User: An aspartate stands out at this site, a charged residue following a hydrophobic stretch of loop. The target is an RlpA-like double-psi beta-barrel domain-containing protein from Mycena, possibly just one domain of it, and the binder is a nanobody.

Target: MQFKFLALLSAFVTVAVAQELEDSGHLFIPDGALGSCGNPVLDTDLAVALGPAHWSDAFCGQTIQVAVQGSPSETVSVVVQDECLTCLKNQILLTPAAFTALIGNSPNKTIPVIYNLPE

Starting nanobody: QVQLVESGGGSAQPGGSLRLSCAVSGSVDYIFSLGWFRQAPGKQRELVARIFDYRPKPNYADSVKGRFTISRDNGWNTVYLQSNSLKPEDSAVYYCNVKSADDGSIDPYDYWGQGTQVTVSS

Backbone model:
């Protein structure tokens, strides 16, 4: 009884810090250009560019989870590879591969997303 | 449909300058990038310079950095390449490029101009 409670409480406390951010995700076409992390970013990479409000060099190469709003359990893992200098608030940019993974063959170039920052 | 018309090519002496222009016309739903590529005989087409929609700083090939300057108008109707300190190695056909996608797809595609010859004498 008591052993099971202590283990569950400890695990719960360590996970409770993640912040969910909501805004629009916009398609971008990097076409192999060097991103702000110093790596080529391919259209076929599962990659994200973060806006100025959330950008940090420390996030480079780290993975975040992105989902369409309304389907939060259907996440796509994307790697932070670039900064979006035109993004406002919590907006992000997503590669074509990330868009296809999120919404399939939909023609939408902007989608409502929910995501977390690294850590 | 998008049409790209290059101008400003021609001959120059080493150390000279040329200004290339590309007029972008037609129905363009989205512009993701626009810029210049070049192809010398027997070589693959290579990037020279381009501007992406999501950042203000242009991207340049190492071989032209500090010598060439790309710019555009605010309406994305014209892109320019100011080519200074020209070398014989800069001799190529220069192509204007627009990367776009229509409303029906997220798949990008390229529009290309017909090309303008730049020849730098030895």
């Amino acid at each position: 009884m008591q052993f099971k409670f202590l283990a569950l409480l400890s695990a719960f406390v360590t996970v409770a810090v993640a912040q969910e951010l909501e805004d629009s995700g916009h398609l971008f076409i990097p076409d192999g250009a060097l991103g702000s992390c110093g790596n080529p970013v391919l259209d076929t990479d599962l990659a994200v560019a973060l806006g100025p409000a959330h950008w940090s060099d420390a996030f480079c190469g780290q993975t975040i989870q992105v989902a369409v709003q309304g389907s939060p359990s259907e996440t796509v893992s994307v790697v932070v590879q670039d900064e979006c200098l035109t993004c406002l608030k919590n907006q992000i940019l997503l590669t074509p591969a990330a868009f296809t993974a999120l919404i399939g063959n939909s023609p939408n170039k902007t989608i409502p997303v929910i995501y977390n920052l690294p850590e | 449909q998008v049409q790209l018309v290059e101008s400003g090519g021609g001959s120059a002496q080493p150390g000279g300058s040329l200004r290339l222009s590309c007029a972008v016309s037609g129905s363009v739903d989205y512009i993701f990038s626009l810029g210049w590529f070049r192809q010398a005989p027997g070589k693959q087409r290579e990037l020279v310079a381009r501007i992406f929609d999501y950042r203000p700083k242009p991207n340049y090939a190492d071989s032209v950095k500090g010598r060439f300057t790309i710019s555009r108008d605010n309406g994305w109707n014209t892109v320019y390449l100011q080519s200074n300190s020209l070398k014989p190695e800069d001799s190529a056909v220069y192509y204007c490029n627009v990367k776009s996608a229509d409303d029906g797809s997220i798949d990008p595609y390229d529009y290309w101009g017909q090309g303008t010859q730049v020849t730098v004498s030895s």

How does the nanobody meet that aspartate?

Model: Numbering each chain sequentially, rather than by an antibody scheme, it is the target's D31, and it forms salt bridges with the binder's R50 and K99. Nearby, binder aromatics rest against the target's L27 to P30. All structures and outcomes here are computed predictions, with no experiment behind them. Each trial is compared with the template, the best design so far.

User: What does F52S do in CDR2?

Model: It comes out behind in the prediction. The binder's F52 lies against the target's P30 and A33, and with serine the complex cannot be placed reliably. A small polar side chain probably leaves that nonpolar patch uncovered.

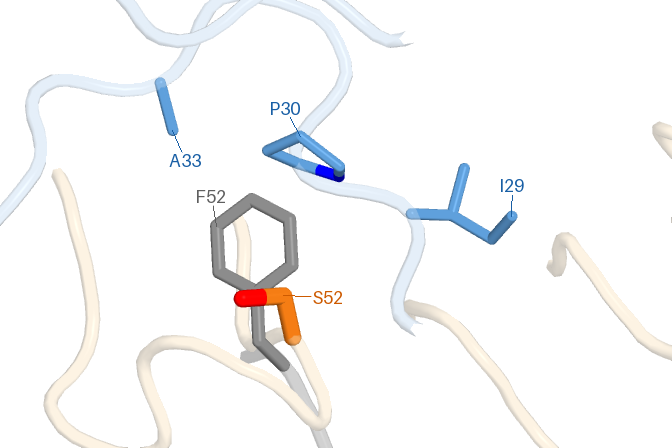
F52S near target I29, P30 and A33, with the variant laid onto the earlier pose; close-ups show the old side chain gray, the new one orange and target residues blue. These views use one predicted model apiece and draw its polar contacts as dashes; a bond that most other predictions lack is treated as absent in the text.

User: And I106D, in CDR3?

Model: That is a predicted loss. Isoleucine packs against the target's L27 and P107, whereas aspartate finds no lasting partner, and the backbone hydrogen bond from binder D102 to target K109 also disappears. A charge seems ill suited to this greasy surface.

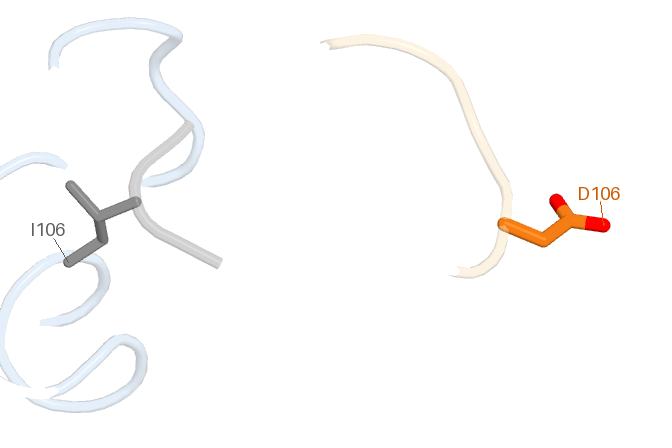
I106D, with the old binder laid onto the new pose and no target residue close enough to draw.

User: How does R55L fare in CDR2?

Model: It falls far behind in the prediction. The binder's R55 makes a salt bridge with the target's D82, and the leucine variant has no dependable pose. Leucine offers neither a charge nor a side-chain hydrogen bond, and either lack could matter.

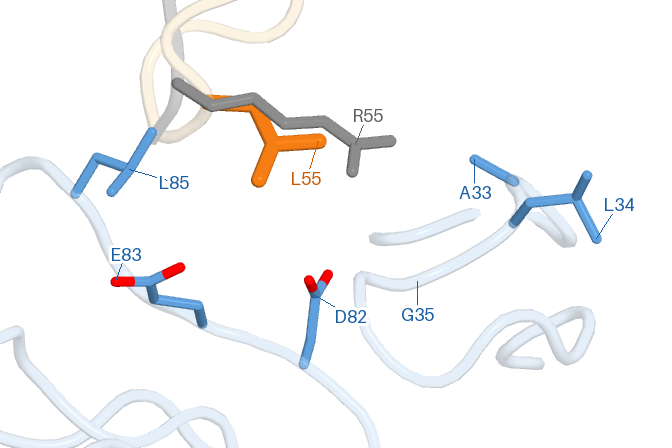
R55L, laid onto the earlier pose, near target A33, L34, G35, D82, E83 and L85.

User: What about P56I, next door?

Model: The result is a predicted gain, so I56 enters the template. Both proline and isoleucine touch the target's L85, while binder F52 loses its contact with target P30. Isoleucine may fit the leucine better or free the backbone, but the contacts alone do not explain the gain.

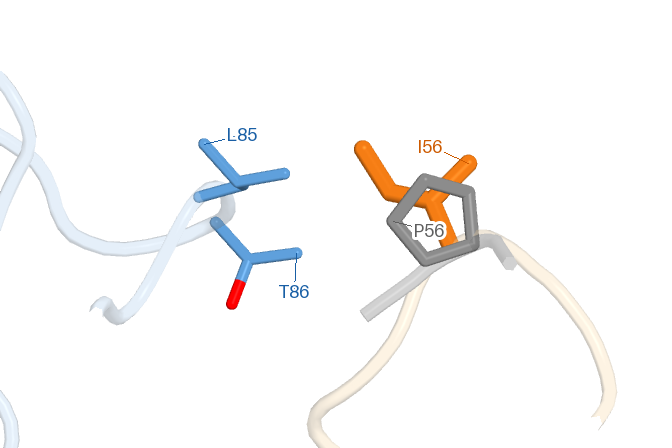
P56I beside target L85 and T86.

User: What happens with P108L in CDR3?

Model: A large predicted loss follows. The binder's P108 sits against the target's I29, and with leucine no convincing arrangement emerges. Since leucine is also hydrophobic, the proline's compact shape or its restraint on the loop is probably what counts.

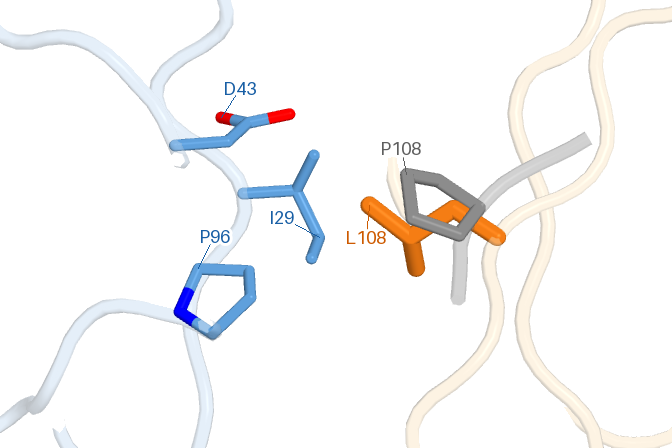
P108L, laid onto the earlier pose, near target I29, D43 and P96.

User: And Y54F, in CDR2?

Model: It comes out far behind in the prediction. Tyrosine contacts the target's F28, P30 and L93; phenylalanine keeps F28 and L93 but loses P30. The hydroxyl may help position the ring, though no hydrogen bond is evident to account for so large an effect.

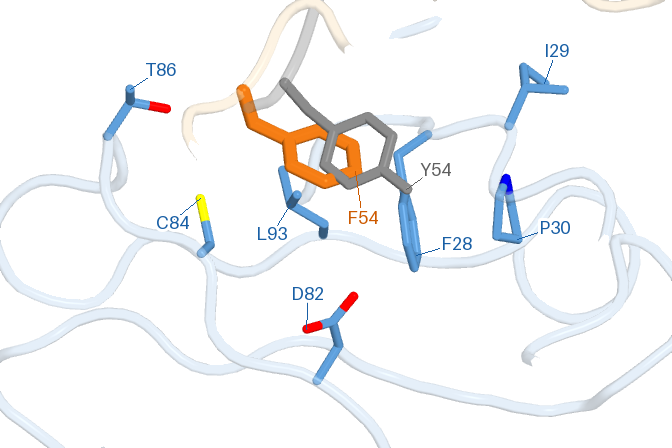
Y54F among target F28, I29, P30, D82, C84, T86 and L93.

User: What does F32Y do in CDR1?

Model: The prediction puts it behind the template. In the template, the binder's F32 touches the target's L27, I29 and K109, and tyrosine retains only the first two. The added hydroxyl may shift the ring within a mostly nonpolar spot.

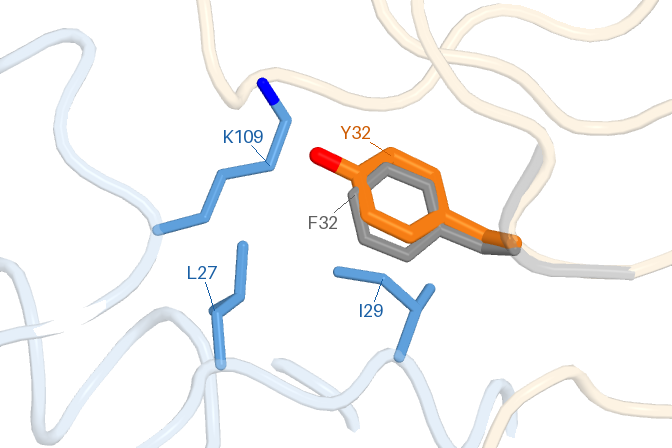
F32Y beside target L27, I29 and K109.

User: How about F52D, in CDR2?

Model: It brings a large predicted loss. In this template the binder's F52 rests on the target's A33, and aspartate leaves the pose uncertain. As with serine, the ring's nonpolar cover is gone, and a negative charge near the target's D31 may add repulsion.

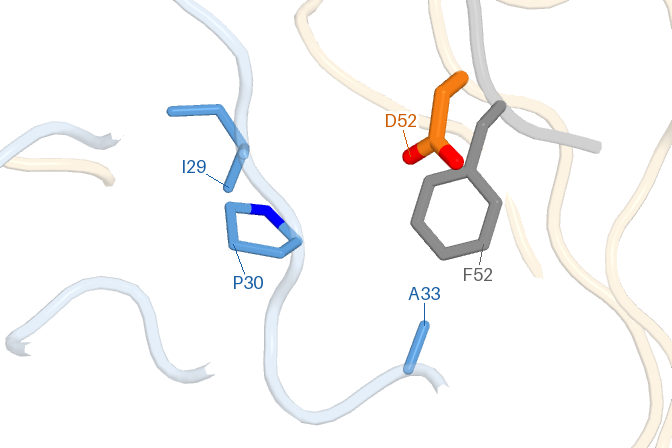
F52D near target I29, P30 and A33.

User: Where does G104I, in CDR3, land?

Model: Far behind in the prediction. Glycine and isoleucine both only graze the target's P107, but the mutation costs binder I106 its packing against that proline. The loop may need glycine's flexibility or small size to seat I106.

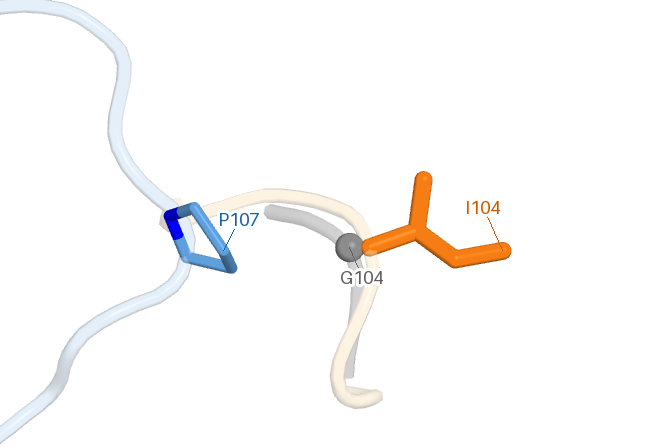
G104I near target P107.

User: And A101V, in the same loop?

Model: This is a large predicted gain, and V101 joins I56 in the template. Alanine brushes the target's K109, while valine brushes the target's L27 and I29 instead.

The wider changes lie elsewhere. Binder D29 gains a salt bridge with target K109, binder F52 regains target P30, and binder P108 reaches target D43. Meanwhile, the backbone hydrogen bonds from binder D102 and S105 to target K109 are lost. With so little direct contact, valine plausibly works by resettling CDR3 and the loops around it.

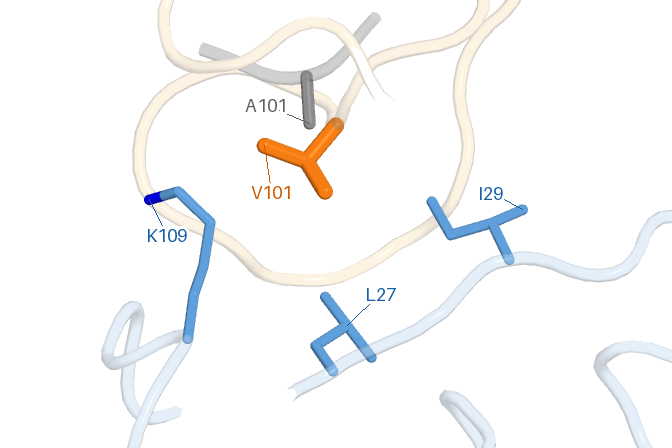
A101V near target L27, I29 and K109.

User: What comes of F32L in CDR1?

Model: A large loss is predicted. Phenylalanine spans the target's L27, I29 and K109, but with leucine the binder finds no well-defined position. Taken with the tyrosine trial, this suggests the spot suits a flat ring without a polar tip.

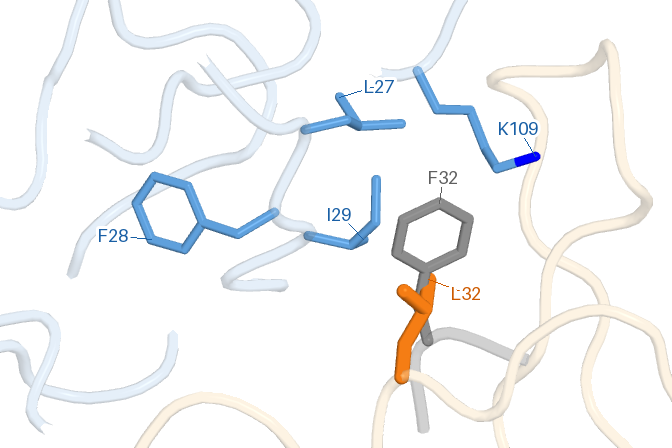
F32L near target L27, F28, I29 and K109.

User: What about S100T in CDR3?

Model: It ends up far behind in the prediction. The binder's S100 makes only glancing contact with the target's I29, yet threonine yields no trustworthy pose. The contacts do not explain this; the extra methyl might crowd the loop internally.

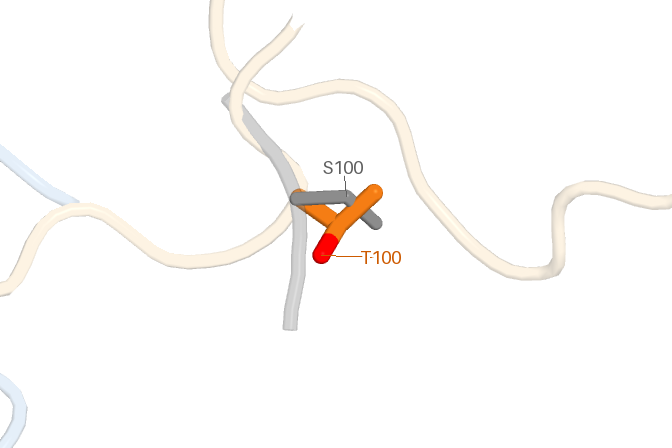
S100T, laid onto the earlier pose, with no target residue close enough to draw.

User: How does R55K fare in CDR2?

Model: It comes out ahead in the prediction, and K55 is carried into the template. Arginine here both hydrogen-bonds to the backbone of target L34 and pairs with target D82. Lysine keeps only the hydrogen bond, while binder R50 gains one to the backbone of target D31 and binder Y54 gains packing on target P30.

So the D82 salt bridge is dispensable in this template. Given the leucine trial, the position seems to favor a positively charged hydrogen-bond donor, and the slimmer lysine may let its neighbors settle closer.

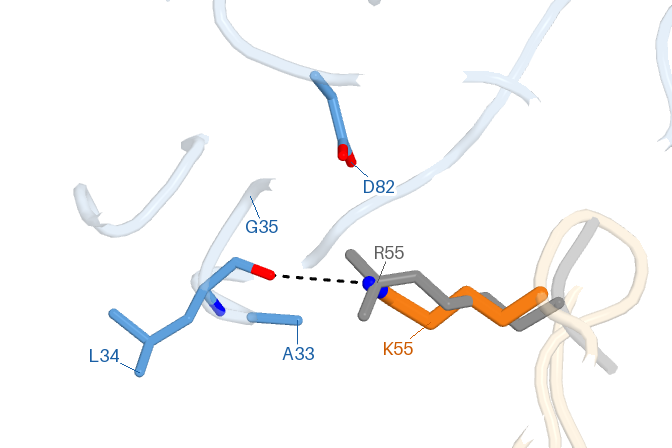
R55K near target A33, L34, G35 and D82.

User: And R50S, also in CDR2?

Model: That gives a large predicted loss. The binder's R50 holds the target's D31 through both a salt bridge and a hydrogen bond to its backbone. With serine, likely too short for either and uncharged, the docking becomes unreliable.

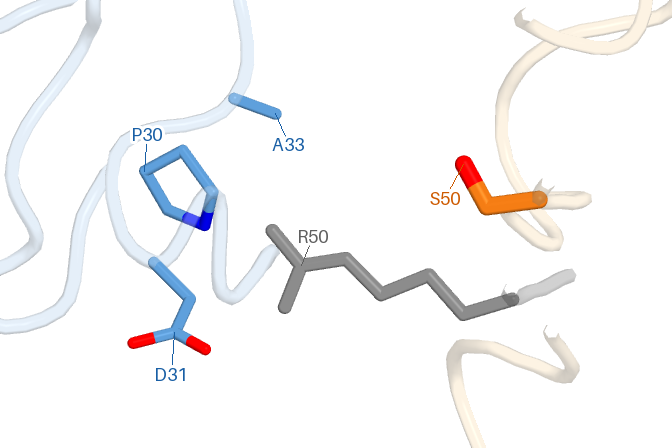
R50S near target P30, D31 and A33.

User: What does R50N do?

Model: It also trails far behind in the prediction. Arginine's double hold on the target's D31 again gives way to an unresolved pose. Asparagine can donate hydrogen bonds, so polarity alone appears insufficient without arginine's reach and charge.

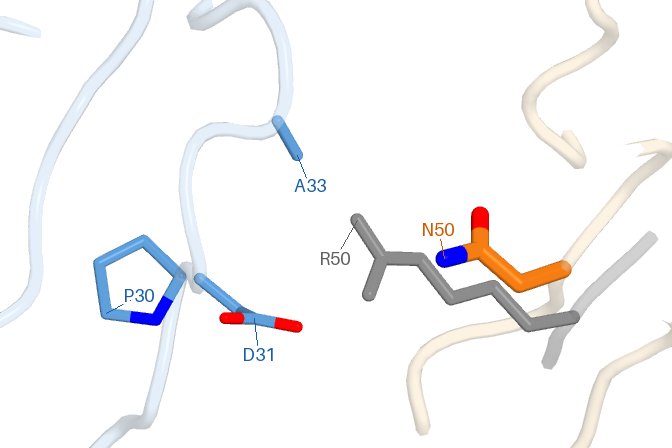
R50N near target P30, D31 and A33.

User: Which design is best overall?

Model: The one carrying P56I, A101V and R55K. It comes out far ahead of the start in the prediction, with a confidently modelled interface, though whether it really binds is unknown.

Final nanobody: QVQLVESGGGSAQPGGSLRLSCAVSGSVDYIFSLGWFRQAPGKQRELVARIFDYKIKPNYADSVKGRFTISRDNGWNTVYLQSNSLKPEDSAVYYCNVKSVDDGSIDPYDYWGQGTQVTVSS

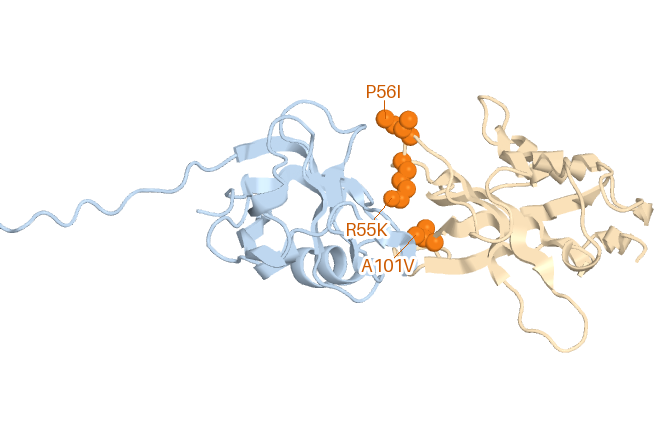
The whole final complex, with the target pale blue, the binder pale orange and side chains that differ from the start as orange spheres.

User: What does this target want from a binder?

Model: The predictions favor positive charge around the target's D31, supplied by binder R50 and K99, and nonpolar cover alongside it. On the binder, that means phenylalanine at 32 for target L27 and I29, phenylalanine at 52 for target P30 and A33, and tyrosine at 54 for target F28, P30 and L93. Binder I106 and P108 extend that cover, reaching target F99 and P96 respectively.

They also favor binder K55 at the backbone of target L34, binder I56 against target L85, and valine at binder 101, which comes with a salt bridge between binder D29 and target K109.

The binder changes to avoid are small polar or acidic residues at 52, aspartate at 106, short neutral residues at 50, and leucine at 32, 55 or 108. The predictions also disfavor exchanging phenylalanine and tyrosine at 32 or 54, and adding bulk at S100 or G104, even though those two hardly meet the target.